Researcher: The target is an L,D-TPase catalytic domain-containing protein from Candidatus Paracaedibacteraceae: MNKLLLKRLVILFSLLGFPVYSEETTLKPGSVDRIVVEKSKRRLHLYCGDNVVKTYKVALGKNPIGHKEKEGDSRTPEGAYKISGKNPASQFHKSLRISYPNQQDILRAHQKYVKPGGDIMIHGLGKEFAMIGKMHSVYDWTLGCIAVSNQEMDEIYQLTKVGASIEIKA

The starting minibinder is: GVDIEELVKELKKAIKNGDLEEFVKRIQKKVGVDDPTMQEILLDFLKKFAKKIKGESPEKAKKLIRKKVMQLLAMAKLYKRQ

Computed backbone of the complex, before any changes:
């Protein structure tokens, strides 16, 4: 009797929708291994394995449609890359380096007799523009980087490991 | 810039009178930006802001308006520098 009653109580507790408050309040530093950026939606998603753990609204390059083809085109890259480094003391507060250009980008730029560009990052606003906060992303303003507020960049920086994958979709 | 309180008074008047387009043009002129796409985006944003502050006390509305003016100036400056 007691075992059947306990099983029915556990089932009822689950059916009543009591969340098991797994404290999602604390994600471990470096636990994010995959980033997905949806350019058309202006969204950046942080993953731990298969789970989205954070989502941010972002600003893109001033020329936000299409894959980056050359230095100075103000386009944000599209494709598969890696987070190749972290800088805690950027002029833009903090930054994560994206491994643009990859081999394909270099080859295409060479065939067109242009420089592919580089220094594509996820970064904050910096000290001068910190007061803008999340309002910064009402329009695209970068030269090809992916921007968030300084506070959001603190989270992304802390959570993301070097070598994490980043997929930048149209 | 230099005259934040004057811009606060202008935005407050523009919200009351519905003259938000002239206010956006003034911000863009002060920063030296002439971009119709940016103008349209900022105008839409200010219209939503004007709706949001309806029902706020006059004291709170003035504080929110000052913050918005400072943010708009900073945003326009950021866009121009990049």
């Amino acid at each position: 009797m007691n075992k059947l009653l306990l099983k029915r109580l556990v089932i009822l507790f689950s059916l009543l929708g009591f969340p098991v408050y797994s404290e999602e309040t604390t994600l471990k530093p470096g636990s994010v291994d995959r980033i997905v950026v949806e350019k058309s939606k202006r969204r950046l998603h942080l993953y731990c394995g298969d789970n989205v753990v954070k989502t941010y609204k972002v600003a893109l390059g001033k020329n936000p449609i299409g894959h980056k083809e050359k230095e100075g085109d103000s386009r944000t890259p599209e494709g598969a890359y890696k987070i190749s480094g972290k800088n805690p003391a950027s002029q833009f507060h903090k930054s994560l380096r994206i491994s643009y250009p990859n081999q394909q980008d270099i080859l295409r730029a060479h065939q067109k007799y242009v420089k592919p560009g580089g220094d594509i990052m996820i970064h904050g606003l910096g000290k001068e523009f910190a007061m803008i906060g999340k309002m910064h992303s009402v329009y695209d303003w970068t030269l090809g980087c992916i921007a968030v507020s300084n506070q959001e960049m603190d989270e992304i920086y802390q959570l993301t490991k070097v070598g994490a994958s980043i997929e930048i979709k149209a | 810039g230099v005259d934040i309180e004057e811009l606060v008074k202008e935005l407050k008047k523009a919200i009351k009178n519905g003259d938000l387009e002239e206010f956006v043009k003034r911000i863009q002129k002060k920063v030296g930006v002439d971009d119709p796409t940016m103008q349209e985006i900022l105008l839409d944003f200010l219209k939503k802001f004007a709706k949001k502050i309806k029902g706020e006390s006059p004291e709170k509305a003035k504080k929110l308006i000052r913050k918005k003016v400072m943010q708009l100036l900073a945003m326009a400056k950021l866009y121009k520098r990049q």

Modeller: Every structure and outcome here is computed, and none comes from a binding measurement.

Researcher: What happens if the binder takes A to F at position 74 and Q to D at position 82?

Modeller: Predicted binding is much weaker, and the pair is dropped. Originally A74, in helix 4, sits against the target's I132, and Q82, at the binder's tip, rests on the target's W141. The variant cannot be placed reliably on the target, so its contacts are unknown.

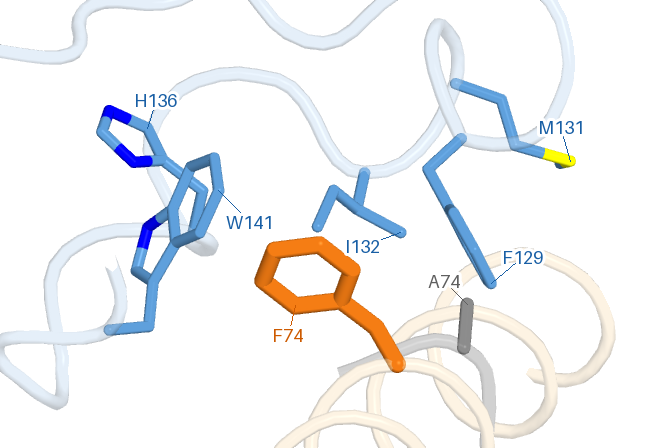
A to F at position 74 near the target's F129, M131 and I132, with the old side chain gray, the new one orange and target residues blue. Dashes in these pictures mark polar contacts in a single prediction; the discussion ignores those that don't recur across predictions.

Researcher: And A to F at position 74 alone?

Modeller: Computed binding again falls sharply, with no trustworthy bound structure, so the starting design stays. This mutation is enough to cause the loss, probably because a ring cannot fit where alanine's methyl meets the target's I132. The effect of D82 remains unknown.

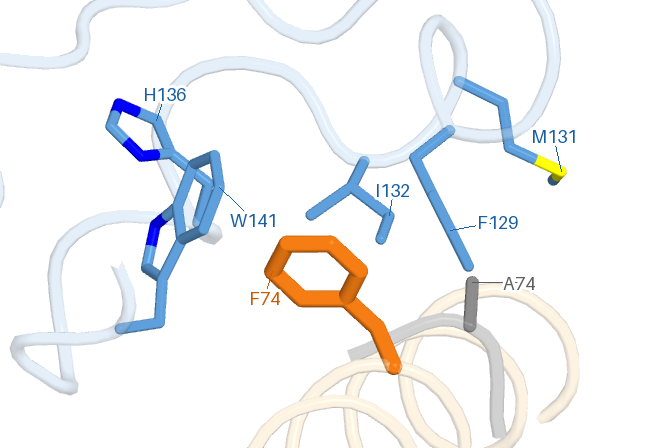
A to F at position 74, with the target's F129, I132 and W141.

Researcher: What about K to F at position 68?

Modeller: Predicted binding is about the same, and lysine stays. Both side chains lie against the target's M135 from helix 4, which suggests that lysine's hydrocarbon stem serves as well as a ring.

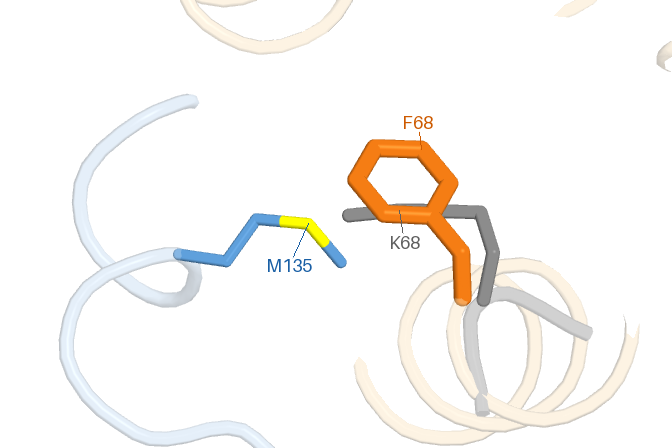
K to F at position 68 beside the target's M135.

Researcher: Suppose we combine L to H at position 42 with K to R at position 68.

Modeller: That is expected to enhance affinity, and the variant becomes the current lead. L42, in helix 3, has no lasting target contact, whereas histidine leans on the target's Y139 and hydrogen bonds to it. R68 keeps lysine's contact with the target's M135. A polar ring suits tyrosine, making histidine a plausible contributor, but the pair doesn't isolate it.

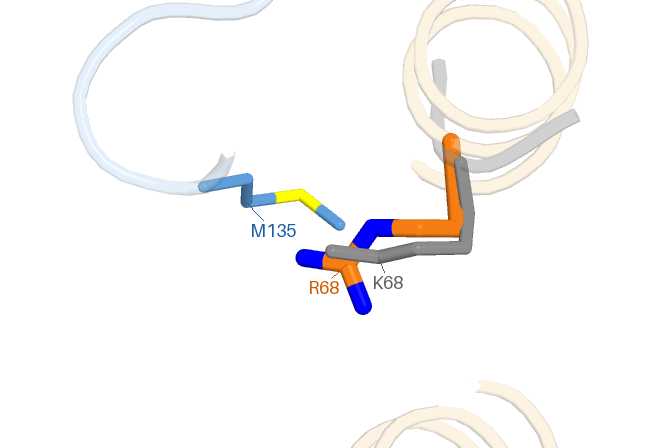
K to R at position 68 beside the target's M135.

Researcher: How do E to K at position 10 and L to A at position 73 fare?

Modeller: Computed binding goes up, and both join the current lead. Neither position, in helices 1 and 4 respectively, holds a steady target contact before or after. Elsewhere, the binder's Q28, M38 and H42 gain contacts with the target's Y139, D140 and V138, respectively, while the target's Y139 loses its contact with I41 and its hydrogen bond to H42. The binder may settle differently, but the contacts don't reveal why.

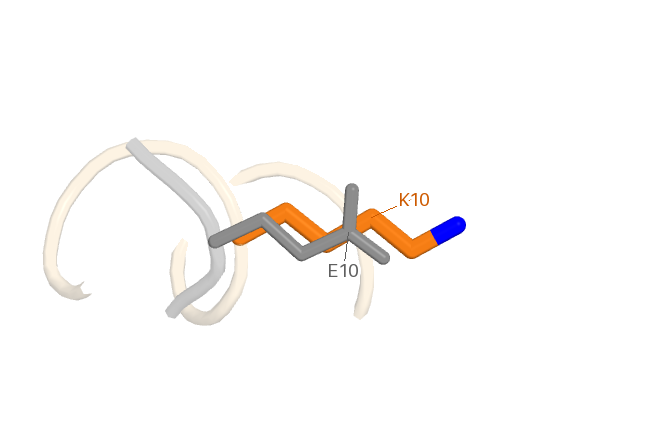
E to K at position 10, with the old binder overlaid on the new pose and no target residue close enough to draw.

Researcher: What do I to L at position 27 and A to G at position 74 do?

Modeller: They are predicted to weaken binding, and neither is kept. Position 27, in helix 2, only grazes the target's Y139 with either side chain. G74 gives up alanine's snug contact with the target's I132, merely brushing it and F129. Losing the methyl and loosening the helix could both matter, though L27 may contribute.

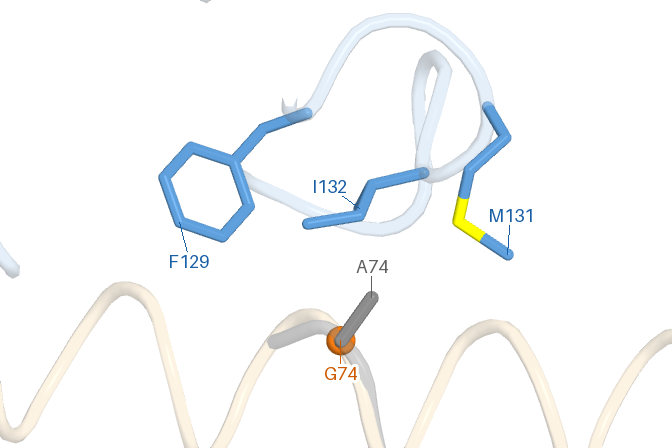
A to G at position 74 near the target's F129, M131 and I132.

Researcher: How about T to K at position 37 with Y to K at position 79?

Modeller: Predicted binding is weaker, so the current lead stands. K37, in helix 3, skims the target's R42, as threonine does, and also S40. In helix 4, K79 retains tyrosine's backbone hydrogen bond to the target's K62 and its contacts with Y139 and W141, but no longer nestles against K62. The binder's Q82 gains a backbone hydrogen bond to that lysine. Both mutations put positive charge near positive target residues, which may be unfavorable.

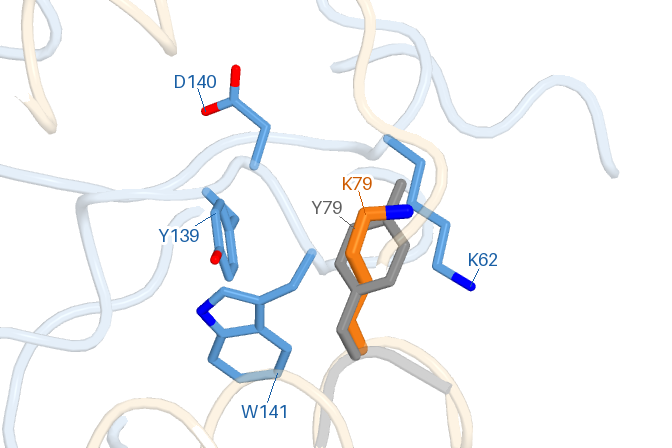
Y to K at position 79 among the target's K62, Y139 and W141.

Researcher: And Q to M at position 28 together with M to Q at position 75?

Modeller: These are expected to reduce affinity and are set aside. M28, in helix 2, loses glutamine's contact with the target's Y139. M75, in helix 4, fits among the target's I132, H136, Y139 and W141. Glutamine there loses W141, though it adds contact with M135 and hydrogen bonds to the target backbone at M135 and H136. Those bonds may not repay the cost of putting an amide in largely nonpolar surroundings, but either mutation could be responsible.

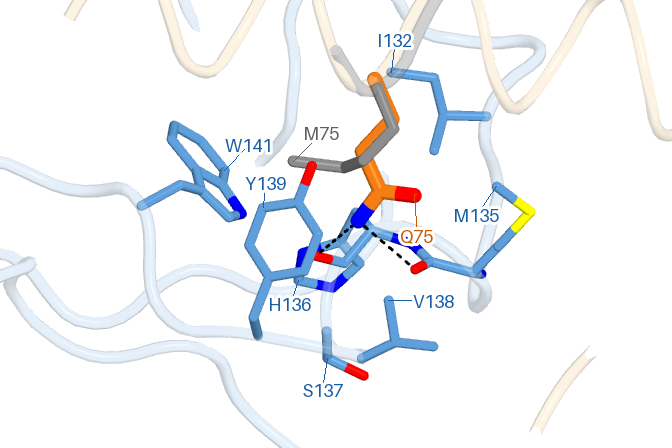
M to Q at position 75 among the target's I132, M135, H136, Y139 and W141.

Researcher: What comes of M to F at position 38 and M to Y at position 70?

Modeller: Computed binding goes down, and both methionines stay. M38, in helix 3, lies against the target's Y139 and D140, while phenylalanine only brushes Y139. Y70, in helix 4, makes fuller contact with the target's M131 than methionine does. Perhaps a flexible chain at 38 follows the target's loop better than a rigid ring, although the two effects aren't separated.

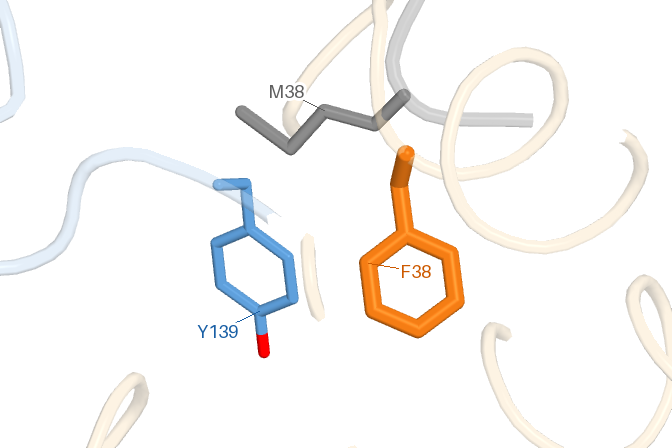
M to F at position 38 near the target's Y139, with the old binder overlaid on the new pose.

Researcher: What does F to V at position 45 do?

Modeller: Predicted binding is essentially unchanged, so valine isn't adopted. F45, in helix 3, covers the target's M135 and V138, and valine reaches only V138. The binder's I41 regains the target's Y139, while Q28, M38 and H42 lose their recently gained contacts. The large ring appears dispensable.

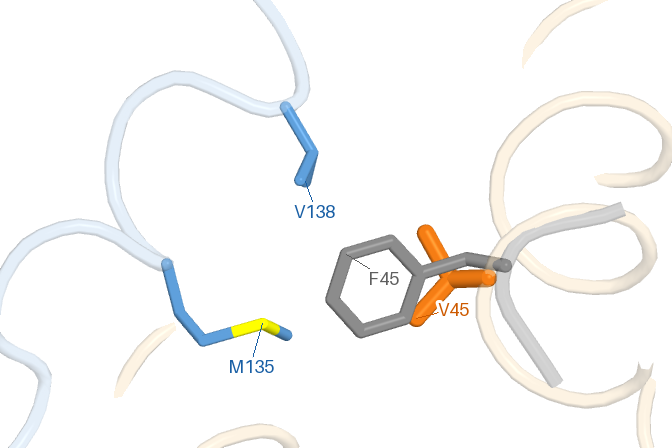
F to V at position 45 near the target's M135 and V138, with the old binder overlaid on the new pose.

Researcher: And I to A at position 41 with F to A at position 45?

Modeller: Predicted binding is stronger, making this variant the current lead. I41, also in helix 3, grazes the target's R42, S137 and V138, and alanine grazes just V138. A45 keeps only faint contact with the target's M135 and V138. Meanwhile, the binder's H42 recovers its hydrogen bond to the target's Y139. Trimming both neighbors may let the histidine seat better.

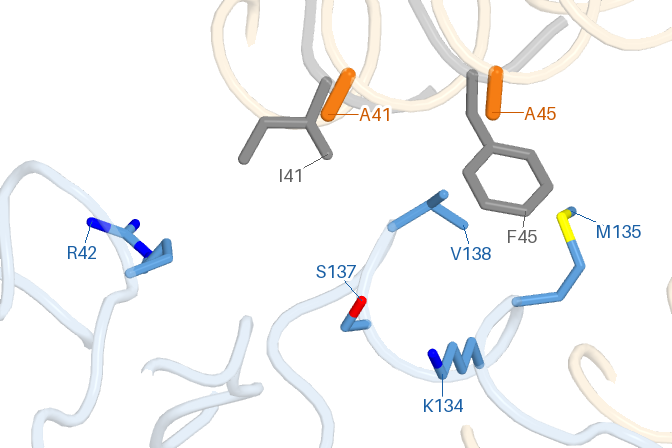
I to A at position 41 and F to A at position 45 near the target's R42, M135, S137 and V138.

Researcher: What about R to M at position 68 with A to G at position 74?

Modeller: The pair is predicted to weaken binding greatly and is discarded. M68 still meets the target's M135, but G74 only skims the target's F129, M131 and I132. The binder's Q28, M38 and H42 each lose a contact too. Both variants with G74 fare worse, which casts suspicion on glycine, though it never appears alone.

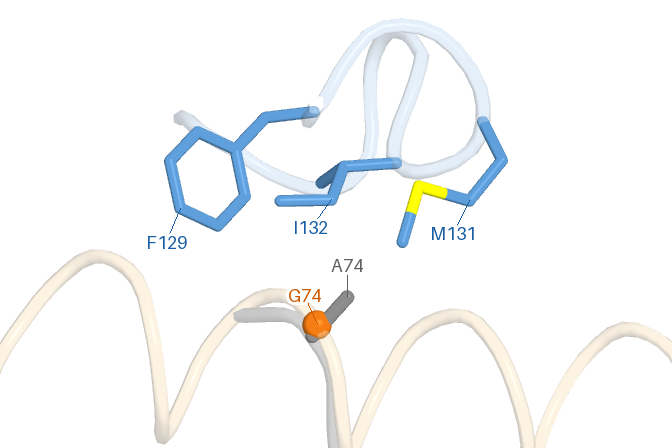
A to G at position 74, with the target's F129, M131 and I132.

Researcher: How do A to G at position 41 and R to F at position 68 compare?

Modeller: Computed binding goes down, leaving the current lead in place. G41 brushes the target's V138 as alanine does, and F68 takes over arginine's contact with M135, but the binder's Q28 loses the target's Y139. Phenylalanine is neutral against the earlier lysine, so glycine may be loosening helix 3, or arginine may offer something these contacts don't show.

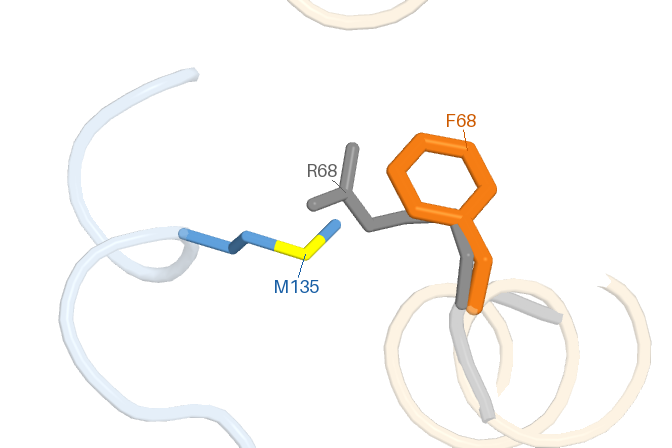
R to F at position 68 beside the target's M135.

Researcher: And A to I at position 76?

Modeller: It is expected to enhance affinity and enters the current lead. Neither side chain at this helix 4 position makes steady target contact, and the binder's Y79 even loses its contact with the target's Y139. Isoleucine might improve packing within the binder, but the interface doesn't explain the gain.

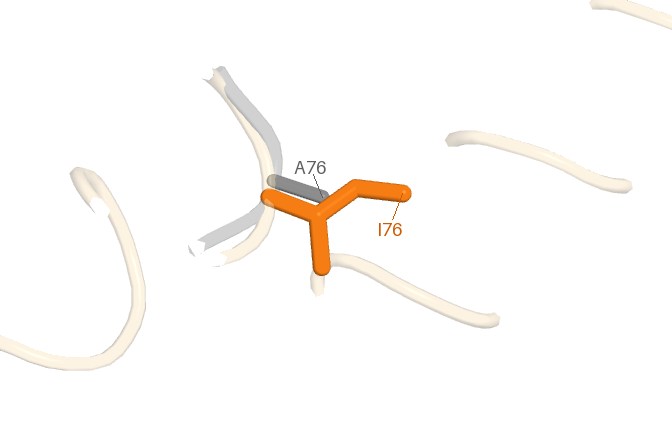
A to I at position 76, with no target residue close enough to draw.

Researcher: What about I to V at position 53?

Modeller: Computed binding holds about level, and isoleucine stays. Neither residue engages the target from this part of helix 3, consistent with a small change having little effect.

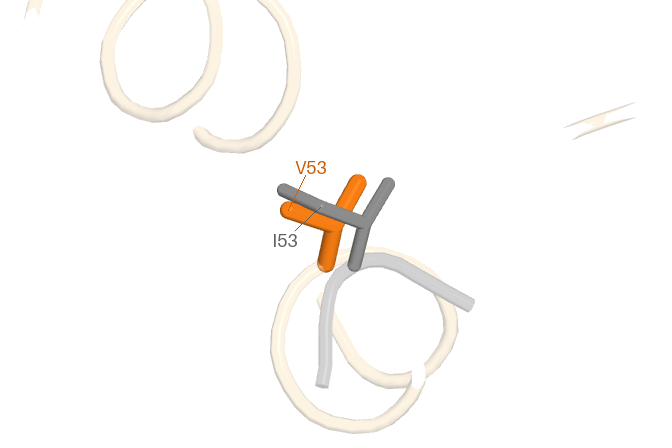
I to V at position 53, with no target residue close enough to draw.

Researcher: Which design is best overall?

Modeller: The one carrying K10, A41, H42, A45, R68, A73 and I76. Its predicted binding is much stronger than the starting design's, and its interface is modelled with confidence: GVDIEELVKKLKKAIKNGDLEEFVKRIQKKVGVDDPTMQEAHLDALKKFAKKIKGESPEKAKKLIRKRVMQLAAMIKLYKRQ

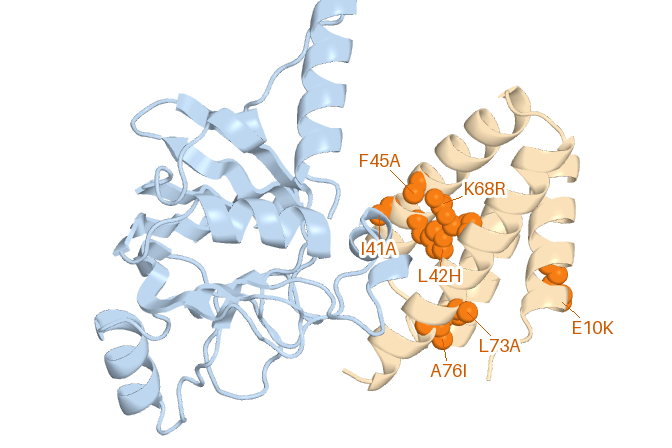
The final complex, with the target pale blue, the binder pale orange and side chains that differ from the start as orange spheres.

Researcher: What does this target want from a binder?

Modeller: The predictions favor a helix 4 that lays nonpolar surface along the target's F129, I132, M135 and W141, using the binder's L72, A74, M75 and L78. Position 74 suits little alanine, 75 flexible methionine and 79 tyrosine, while 68 takes a long side chain such as arginine. The binder's K77 and R81 form salt bridges with the target's E128, Q71 hydrogen bonds to the backbone of the target's M131, and Q82 rests on its W141, though no variant isolates their value.

Around the target's V138, Y139 and D140, the predictions favor the binder's Q28, M38 and a hydrogen-bonding H42, flanked by alanines at 41 and 45. Positions without direct contact, such as 76, also count.

The clearest thing to avoid is a bulky ring at 74. Paired mutations also argue, less firmly, against glycine at 41 or 74, glutamine at 75, phenylalanine at 38, and added positive charge near the target's R42 and K62.